# Tuning a nanobody against a probable oligoribonuclease

The target is a probable oligoribonuclease from the melanogaster group.

Target sequence: MSTDIVWIDMDNSGSDPETDLILNFACFITDKDGNIKSVGPYFAINHPEEKFYKSGSFQMSVARELGVLDRCRNSSVKPEQAEDLMLNYLKNNVPRKACPIAGPFIHIDRVFIKKHMPSVDDYLNHDFVHLINFPNASLAMILFFNEKC

Starting nanobody, numbered sequentially along the chain: QVKLEESGGGSVQTGGSLRLTCAASGRTISNLVVGWFRQAPGKEREFVSGISFDGRNTGYADSVKGRFTISRDNAKNTVDLQMNSLKPEDTAIYYCAAGYIESPSYLEPFAAYWGQGTQVTVSS

This is the structural model for those sequences.
Amino acid sequence: MSTDIVWIDMDNSGSDPETDLILNFACFITDKDGNIKSVGPYFAINHPEEKFYKSGSFQMSVARELGVLDRCRNSSVKPEQAEDLMLNYLKNNVPRKACPIAGPFIHIDRVFIKKHMPSVDDYLNHDFVHLINFPNASLAMILFFNEKC
Amino acid sequence: QVKLEESGGGSVQTGGSLRLTCAASGRTISNLVVGWFRQAPGKEREFVSGISFDGRNTGYADSVKGRFTISRDNAKNTVDLQMNSLKPEDTAIYYCAAGYIESPSYLEPFAAYWGQGTQVTVSS
Repeated sequence: MSTDIVWIDMDNSGSDPETDLILNFACFITDKDGNIKSVGPYFAINHPEEKFYKSGSFQMSVARELGVLDRCRNSSVKPEQAEDLMLNYLKNNVPRKACPIAGPFIHIDRVFIKKHMPSVDDYLNHDFVHLINFPNASLAMILFFNEKC
Repeated sequence: QVKLEESGGGSVQTGGSLRLTCAASGRTISNLVVGWFRQAPGKEREFVSGISFDGRNTGYADSVKGRFTISRDNAKNTVDLQMNSLKPEDTAIYYCAAGYIESPSYLEPFAAYWGQGTQVTVSS
């Protein structure tokens, strides 16, 4: 088992992995103390327009207001390319099934990954870091995204 | 692990040409956005050019448009910057960067890999 942590965050079109989409993806890797070791993926996913039309969720309303949908529409990354991009990042930076995952909504995000990016799910460790038990890691995520965005 | 190495730098007179190459070792960069940045002494690092993974989206800083051309060869795992009509203000260390992103505009904050740099000097 590696001591490195894979940090994942995403925006989704809703809360139901069977019917909702992953809209964007952000990922980075830290050591056990929260020091950034690798800057990873940061992309929106270009879904067919009709898939956005089917969702009226609160998450979709927020995504529209924050410009996430426009970013999706302008993205060169298609859904199948998004899975490959993420898998290739992980393969280049962590051993298979070695690192736990973390993130602010990691339980929900993992279910979306399992449904929509099965090769990524298969590569990841099944364990996750509970943010309450690793407060330096929570701070690292906040600082990373504040610095980048 | 991906390592980026720049080559093709050197000295040239005003109006000359150079071709920079960013070569990746260890693993492919064929699915990454790649770009070039430069830093002159005492100045901030600035974007020069970038290219999407499929080569269809390219970007250039206004100061280099029409003079520089970015291209990629995924079979060779390289990205080239052809620099024509060079000026003294093009003198800088040139860096290659690559990221798991959708657009060259995100390279600076989200590049996963940076090269060590290669010097370009343009004399009068």

The structures and binding effects that follow may be plausible, but all are computed predictions rather than measurements.

## Step 1: F53R and A112T

The binder receives F53R and A112T, and its predicted affinity falls sharply. Its F53, in CDR2, rests against target Q81, while its A112, in CDR3, only grazes target V39. The variant has no reliable pose, so there are no new contacts to read and neither replacement can be blamed individually. The starting sequence remains the working design.

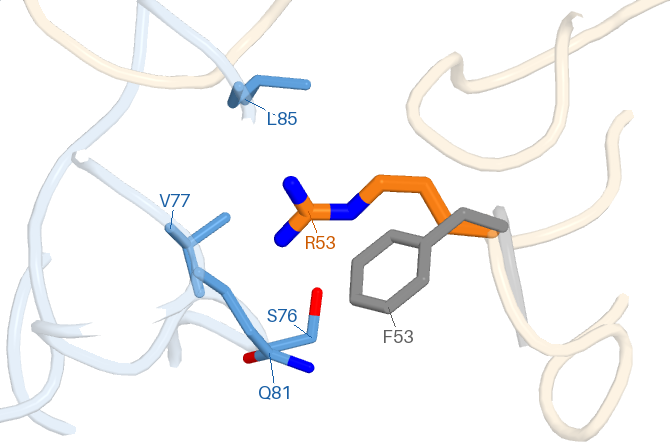
F53R laid onto the earlier design's pose near target S76, V77, Q81 and L85, with the old side chain gray, the new one orange and target residues blue. Each close-up shows one of several predicted models, with close polar atoms joined by dashes; some don't hold up in repeat predictions, and the text doesn't count them.

## Step 2: P109D

For P109D, the prediction is better binding. The CDR3 proline lies against target K148 and makes a backbone hydrogen bond to it. Aspartate keeps the packing but loses the bond. A negative charge beside a lysine is plausibly favorable, although no salt bridge appears in this model. P109D enters the working design.

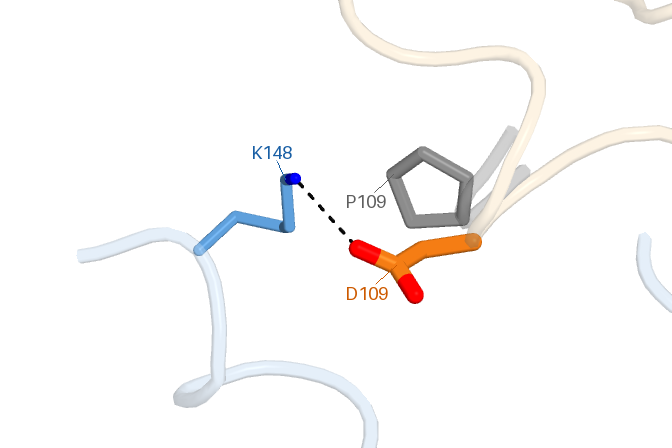
P109D beside target K148.

## Step 3: L32H and I101V

The L32H, I101V variant shows much poorer predicted binding. In CDR1, position 32 trades a glancing contact with target L85 for one with N88. In CDR3, I101 packs against target Y42, whereas the shorter valine only brushes Y42 and F43. Binder Y100 gains a hydrogen bond to target N88. The looser packing or the polar histidine could be responsible, and neither replacement is kept.

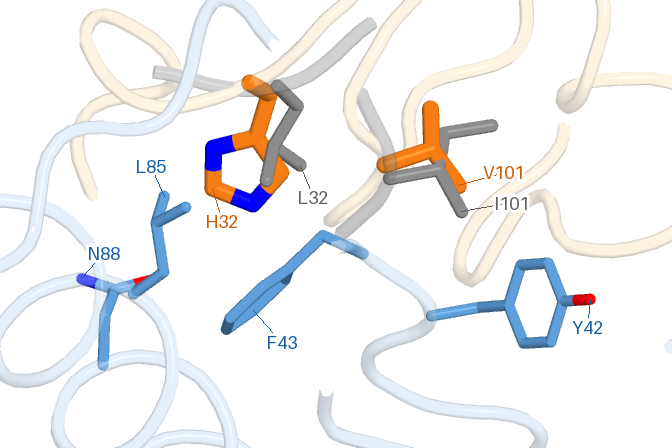
I101V and L32H with target Y42, F43, L85 and N88.

## Step 4: F53R

With F53R alone, modelled affinity drops. In the working design, F53 sits against target S76. Arginine instead hydrogen-bonds to the S76 backbone and to Q81, and leans on L85. The contacts look richer and do not explain the loss; perhaps the bonds fail to repay the cost of ordering and partly desolvating a long, charged side chain. Phenylalanine stays.

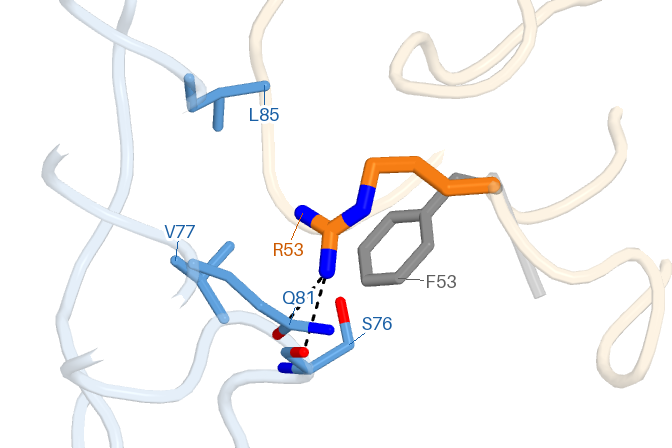
F53R among target S76, V77, Q81 and L85.

## Step 5: L32P, Y106T and F110Y

For L32P, Y106T and F110Y together, the predicted verdict is far worse. In CDR3, Y106 packs on target Y42 and R71 and hydrogen-bonds to R71; threonine retains only a light touch on Y42. Tyrosine at 110 covers the same target residues as phenylalanine: V39, Y42, F144 and K148. P32 makes no lasting contact, and neighboring N31 comes off target L85. Proline may distort CDR1, but its effect cannot be separated from the others. All are discarded.

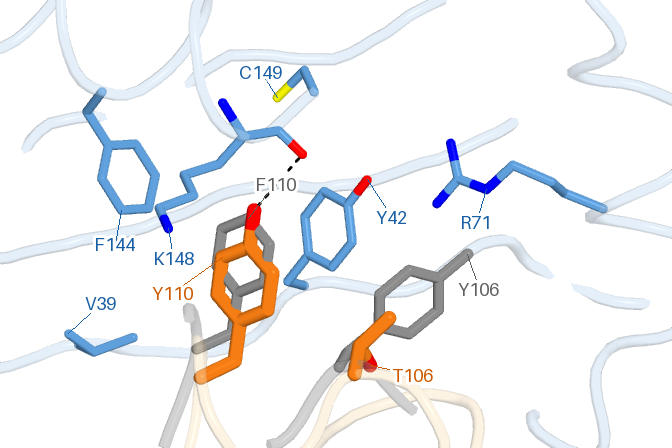
F110Y and Y106T with target V39, Y42, R71, F144 and K148.

## Step 6: E102D, D109K and A112N

The E102D, D109K, A112N variant is predicted to bind much more weakly. In CDR3, E102 forms a salt bridge with target R71. Aspartate loses it here, while adding hydrogen bonds to target S75 and the A44 backbone. K109 leaves target K148 and merely skims V39 and E147. N112 bonds to the target's V39 backbone, but binder Y113 loses its bond to target N93. Reversing the charge near K148 is a reasonable suspect, though untested alone. The working design is unchanged.

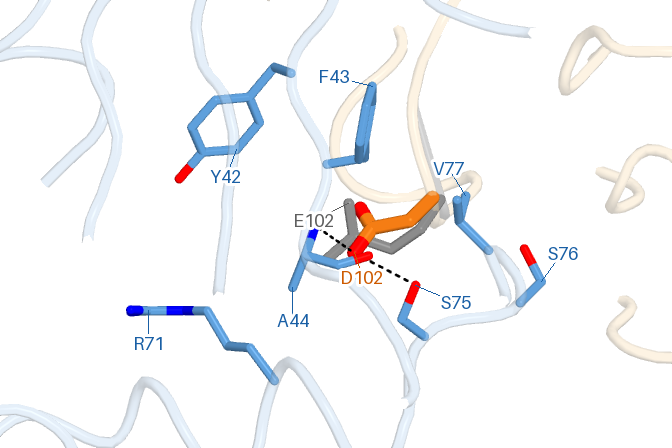
E102D with target F43, A44, R71, S75, S76 and V77.

## Step 7: A112G

The binder is trimmed by A112G, and its computed affinity falls steeply. Both alanine and glycine make only marginal contact with target V39, and binder F53 even gains packing on target V77, so the contacts do not account for this. Glycine may make the end of CDR3 too flexible. Alanine is retained.

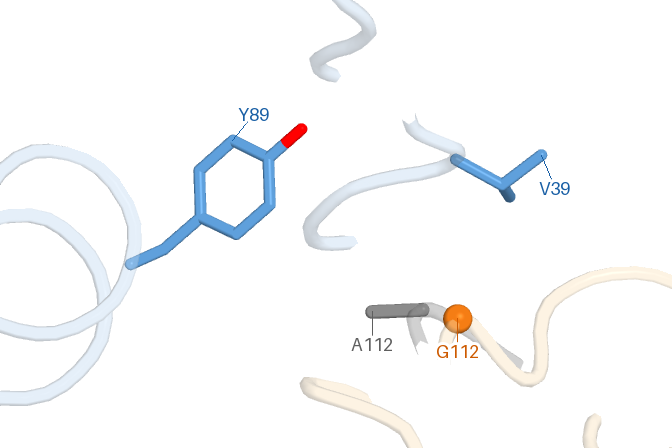
A112G near target V39 and Y89.

## Step 8: R27L and Y106D

For R27L with Y106D, the prediction is little or no difference. Leucine gives up the hydrogen bond from R27, in CDR1, to target N92. D106 still packs on target Y42 but loses the tyrosine's contacts with R71. Either those interactions are dispensable or something offsets them, perhaps a negative charge near that arginine. The pair is not adopted.

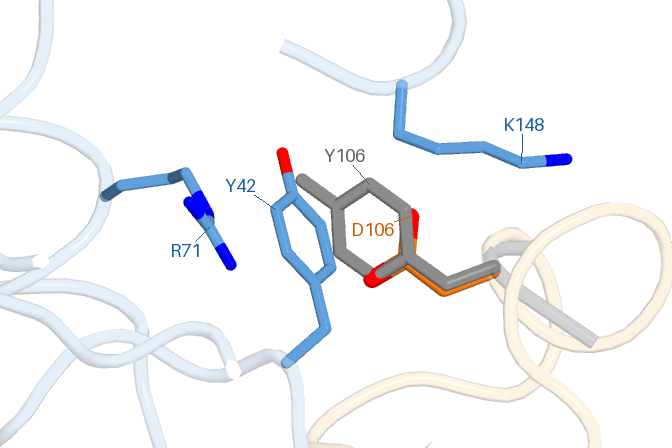
Y106D with target Y42, R71 and K148.

## Step 9: F53Y, Y100N and Y113F

The F53Y, Y100N, Y113F variant shows far poorer predicted binding, and it cannot be placed on the target with confidence. In the working design, Y100 lies against target P41, L85 and Y89, pairs backbone to backbone with Y42, and hydrogen-bonds to N92. Asparagine could hardly fill that largely hydrophobic site. However, Y113F also removes the hydroxyl available to target N93, and F53Y enlarges the ring beside target S76, so the blame is uncertain. None is carried forward.

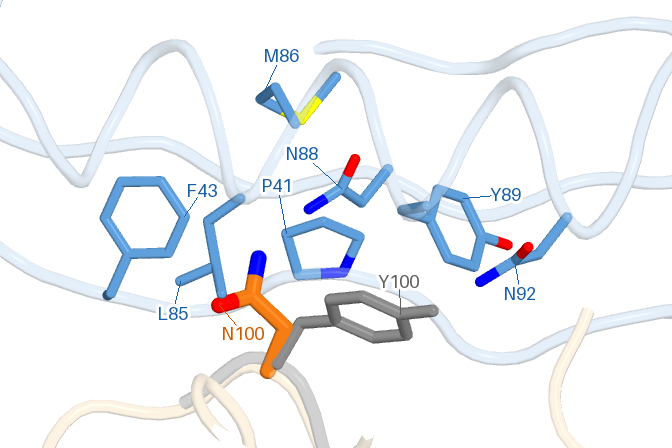
Y100N laid onto the earlier design's pose, with target P41, L85, N88, Y89 and N92.

## Step 10: A111M and A112L

The binder takes on A111M and A112L, and its expected affinity plunges. Both CDR3 alanines sit just within reach of target V39. No dependable pose emerges with the larger side chains, which may mean there is too little room along this target strand for so much bulk. Both alanines stay.

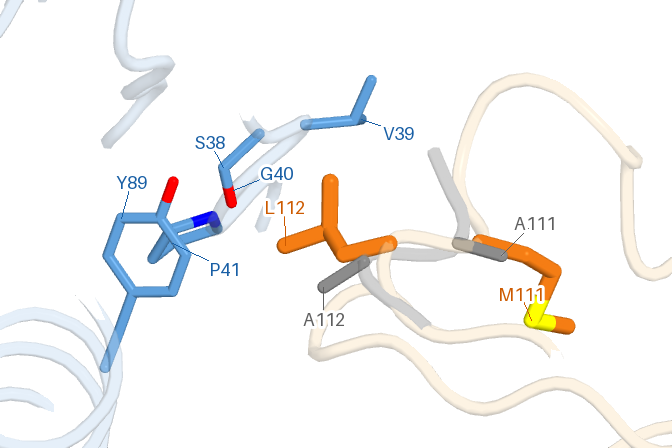
A112L and A111M laid onto the earlier design's pose, beside target S38, V39, G40 and P41.

## Step 11: I101V, E102D and A112T

For I101V, E102D and A112T, the modelled result is better binding. V101 maintains the packing on target Y42. D102 keeps the glutamate's salt bridge to target R71, its packing on F43 and S75 and its backbone bond to S76, and adds hydrogen bonds to S75 and the A44 backbone. T112 bonds to the target's V39 backbone and packs on V39 and Y89, using both its hydroxyl and its methyl group. Binder N31 loosens from target L85.

Each replacement has already appeared in a much weaker combination, so company matters, and none can take sole credit here. All three join the working design.

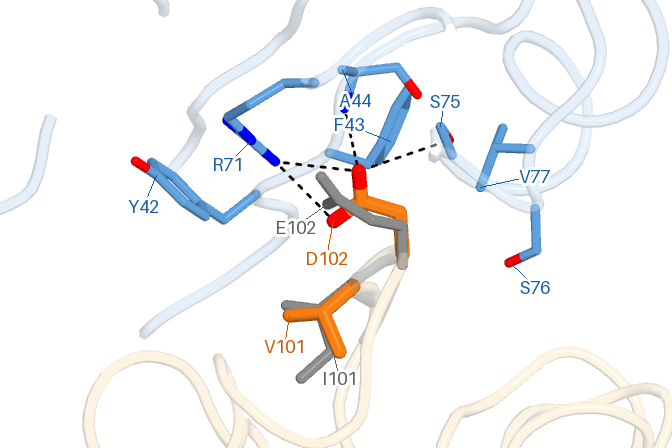
E102D and I101V with target Y42, F43, A44, R71, S75 and S76.

## Step 12: Y106R, D109R and T112A

The Y106R, D109R, T112A variant has much lower predicted affinity. R106 still lies on target Y42 but brings a positive charge close to R71, and binder D102 loses its salt bridge to R71 and its bond to S75. D109, which in the working design's model bridges to target K148, becomes an arginine paired with target E147, and binder F110 slips off K148. A112 gives up the threonine's bond and packing, though binder N31 regains target L85. Charge repulsion probably contributes. The replacements are dropped.

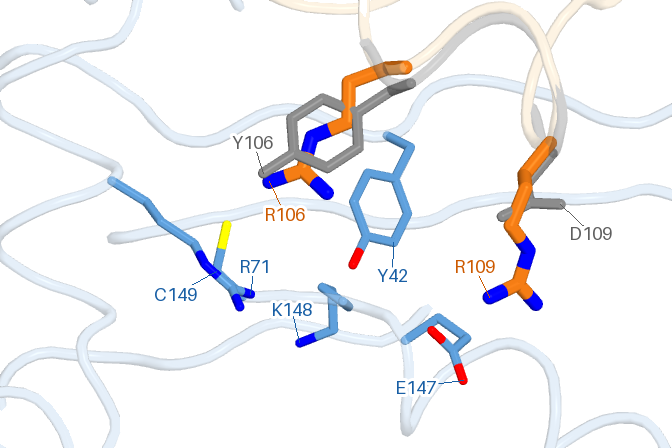
Y106R and D109R with target Y42, R71, E147 and K148.

## Step 13: R27V and N31I

CDR1 is altered by R27V and N31I, and predicted affinity rises. N31 only skirts target L85 and N88, whereas isoleucine packs on both, a sensible match for a helix face carrying a leucine. V27 surrenders the arginine's hydrogen bond to target N92, and the binder's framework V2 now settles against N92. Binder Y100 shifts its hydrogen bond from target N92 to N88. Better nonpolar packing is a likely explanation, and the pair enters the working design together.

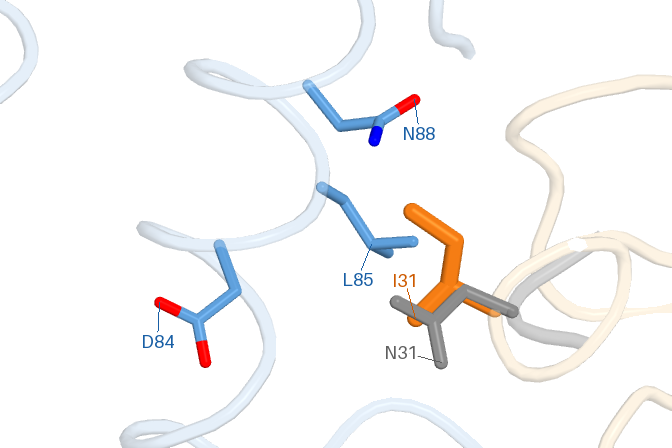
N31I with target D84, L85 and N88.

## Step 14: Y100W

For Y100W, the computed verdict is worse. Tryptophan preserves the packing on target P41, L85, N88 and Y89 and the backbone pairing with Y42, but loses the hydrogen bond to N88. Binder I31 also comes away from target L85, and T112 stops packing on target V39 and Y89. The larger ring seems to fit at its neighbors' expense, and tyrosine stays.

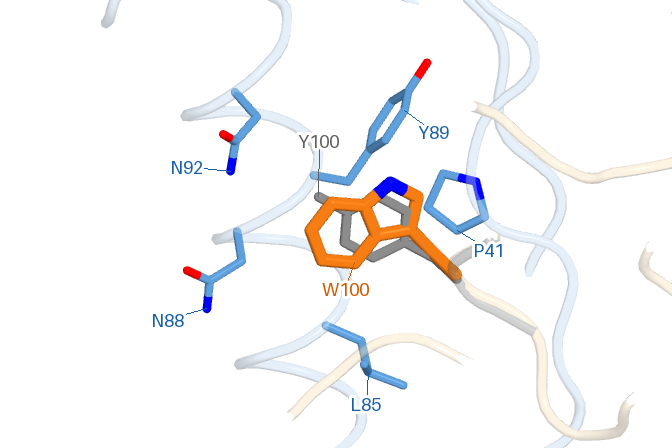
Y100W with target P41, L85, N88, Y89 and N92.

## Step 15: D102L

The D102L variant shows far weaker predicted binding and has no trustworthy pose. Leucine is close to aspartate in shape but cannot make its salt bridge to target R71 or side-chain hydrogen bonds around A44 and S75. As this replacement comes alone, it is good evidence that the site calls for polar chemistry. D102 is kept.

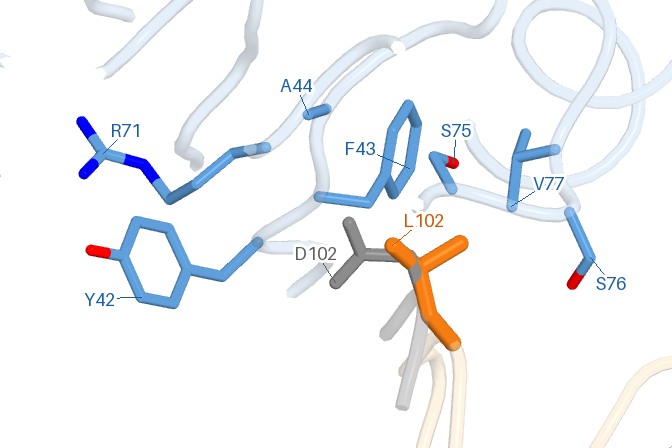
D102L with target F43, A44, R71, S75 and S76.

## Step 16: V27T, D102N and T112S

The binder is given V27T, D102N and T112S, and its modelled affinity drops sharply. N102 still bonds to target S75 and the A44 backbone but loses the R71 salt bridge and the S76 bond, while binder Y106 stops packing on R71. S112 holds the bond to the target's V39 backbone but, lacking a methyl group, no longer packs on V39 or Y89. New hydrogen bonds from T27 to target N88 and N92, and from binder Y100 to N92, evidently do not compensate. The lost charge and packing are both suspects, and the working design stands.

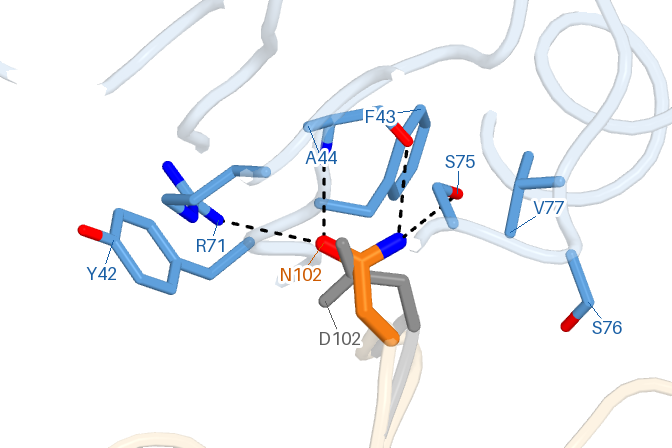
D102N with target F43, A44, R71, S75 and S76.

## Step 17: Y100W and Y106F

For Y100W with Y106F, the prediction is poorer binding. W100 again lacks the bond to target N88, and binder T112 again loses its packing on target V39 and Y89. F106 stays against target Y42 and R71 but has no hydroxyl to bond to R71. Since Y100W is unfavorable alone, this says little against Y106F. Neither is kept.

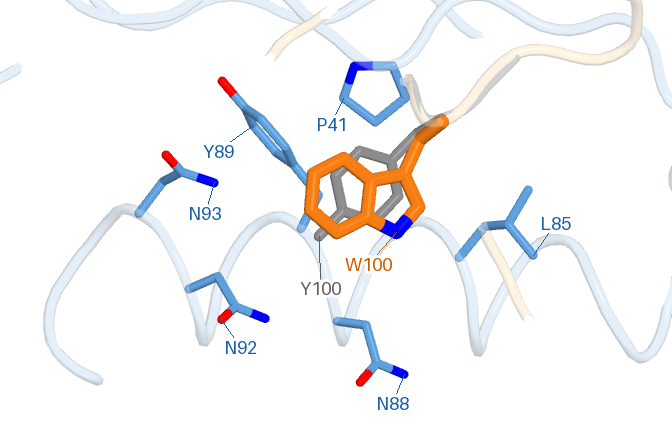
Y100W with target P41, L85, N88, Y89, N92 and N93.

## Step 18: D102R and T112S

The D102R, T112S variant is expected to bind far less well, and no convincing pose is found. Arginine would put a long, positive side chain where aspartate pairs with target R71, and serine removes the methyl group from beside target V39 and Y89. The charge reversal is the likelier cause, given the sensitivity of position 102, but it is not isolated. Both replacements are rejected.

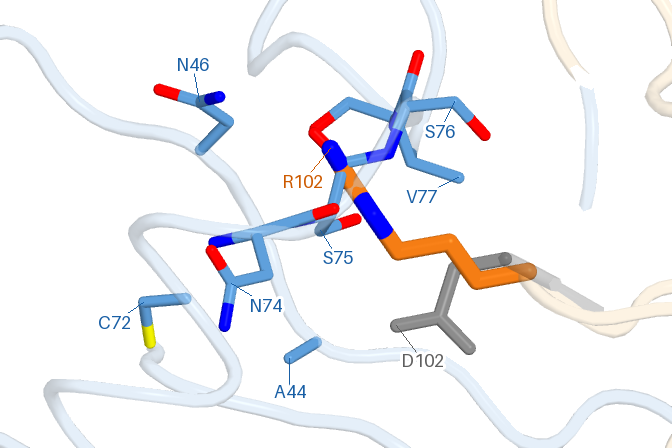
D102R laid onto the earlier design's pose, with target A44, N46, C72, N74, S75 and S76.

## The best design and what the target wants

The best design is the one from step 13, carrying R27V, N31I, I101V, E102D, P109D and A112T. It is predicted to bind far better than the starting nanobody, with a confidently modelled interface.

Final sequence: QVKLEESGGGSVQTGGSLRLTCAASGVTISILVVGWFRQAPGKEREFVSGISFDGRNTGYADSVKGRFTISRDNAKNTVDLQMNSLKPEDTAIYYCAAGYVDSPSYLEDFATYWGQGTQVTVSS

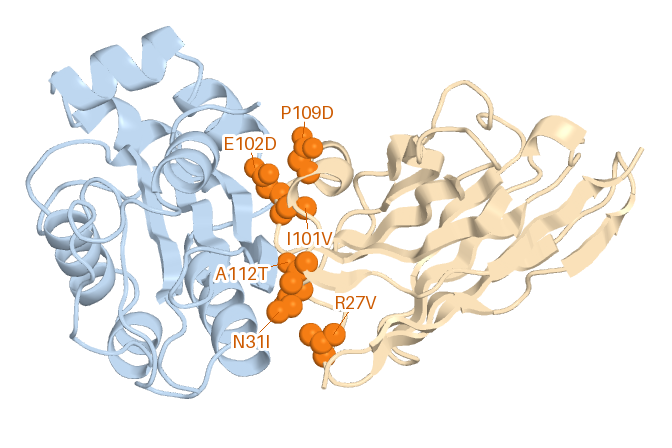
The whole final complex, with the target pale blue, the binder pale orange and side chains that differ from the start as orange spheres.

The predictions favor an interface carried mainly by CDR3, lying along the target strand from V39 to A44. Binder position 100 suits tyrosine, which pairs with the target's Y42 backbone and packs on P41, L85, N88 and Y89. Position 102 suits an acid, with aspartate reaching target R71, S75 and the A44 backbone. Position 112 suits threonine, small enough to fit while both bonding and packing at target V39.

Around these, the favored binder has V101 and Y106 on target Y42, F110 across target V39, Y42, F144 and K148, and Y113 bonded to target N93, though none is tested alone. Aspartate is preferred to proline at 109, near target K148, even though their contact is not seen in every model. Nonpolar side chains at 27 and 31 do well together by the target's L85–N92 helix, and phenylalanine is preferred to arginine at 53.

The predictions argue against tryptophan at 100, leucine at 102, glycine at 112 and bulk at 111 and 112 together. Every combination placing a positive charge at 102, 106 or 109, near target R71 or K148, also fares badly. Extra hydrogen bonds alone are no assurance of better predicted binding; this target appears to reward them when charge and packing fit too.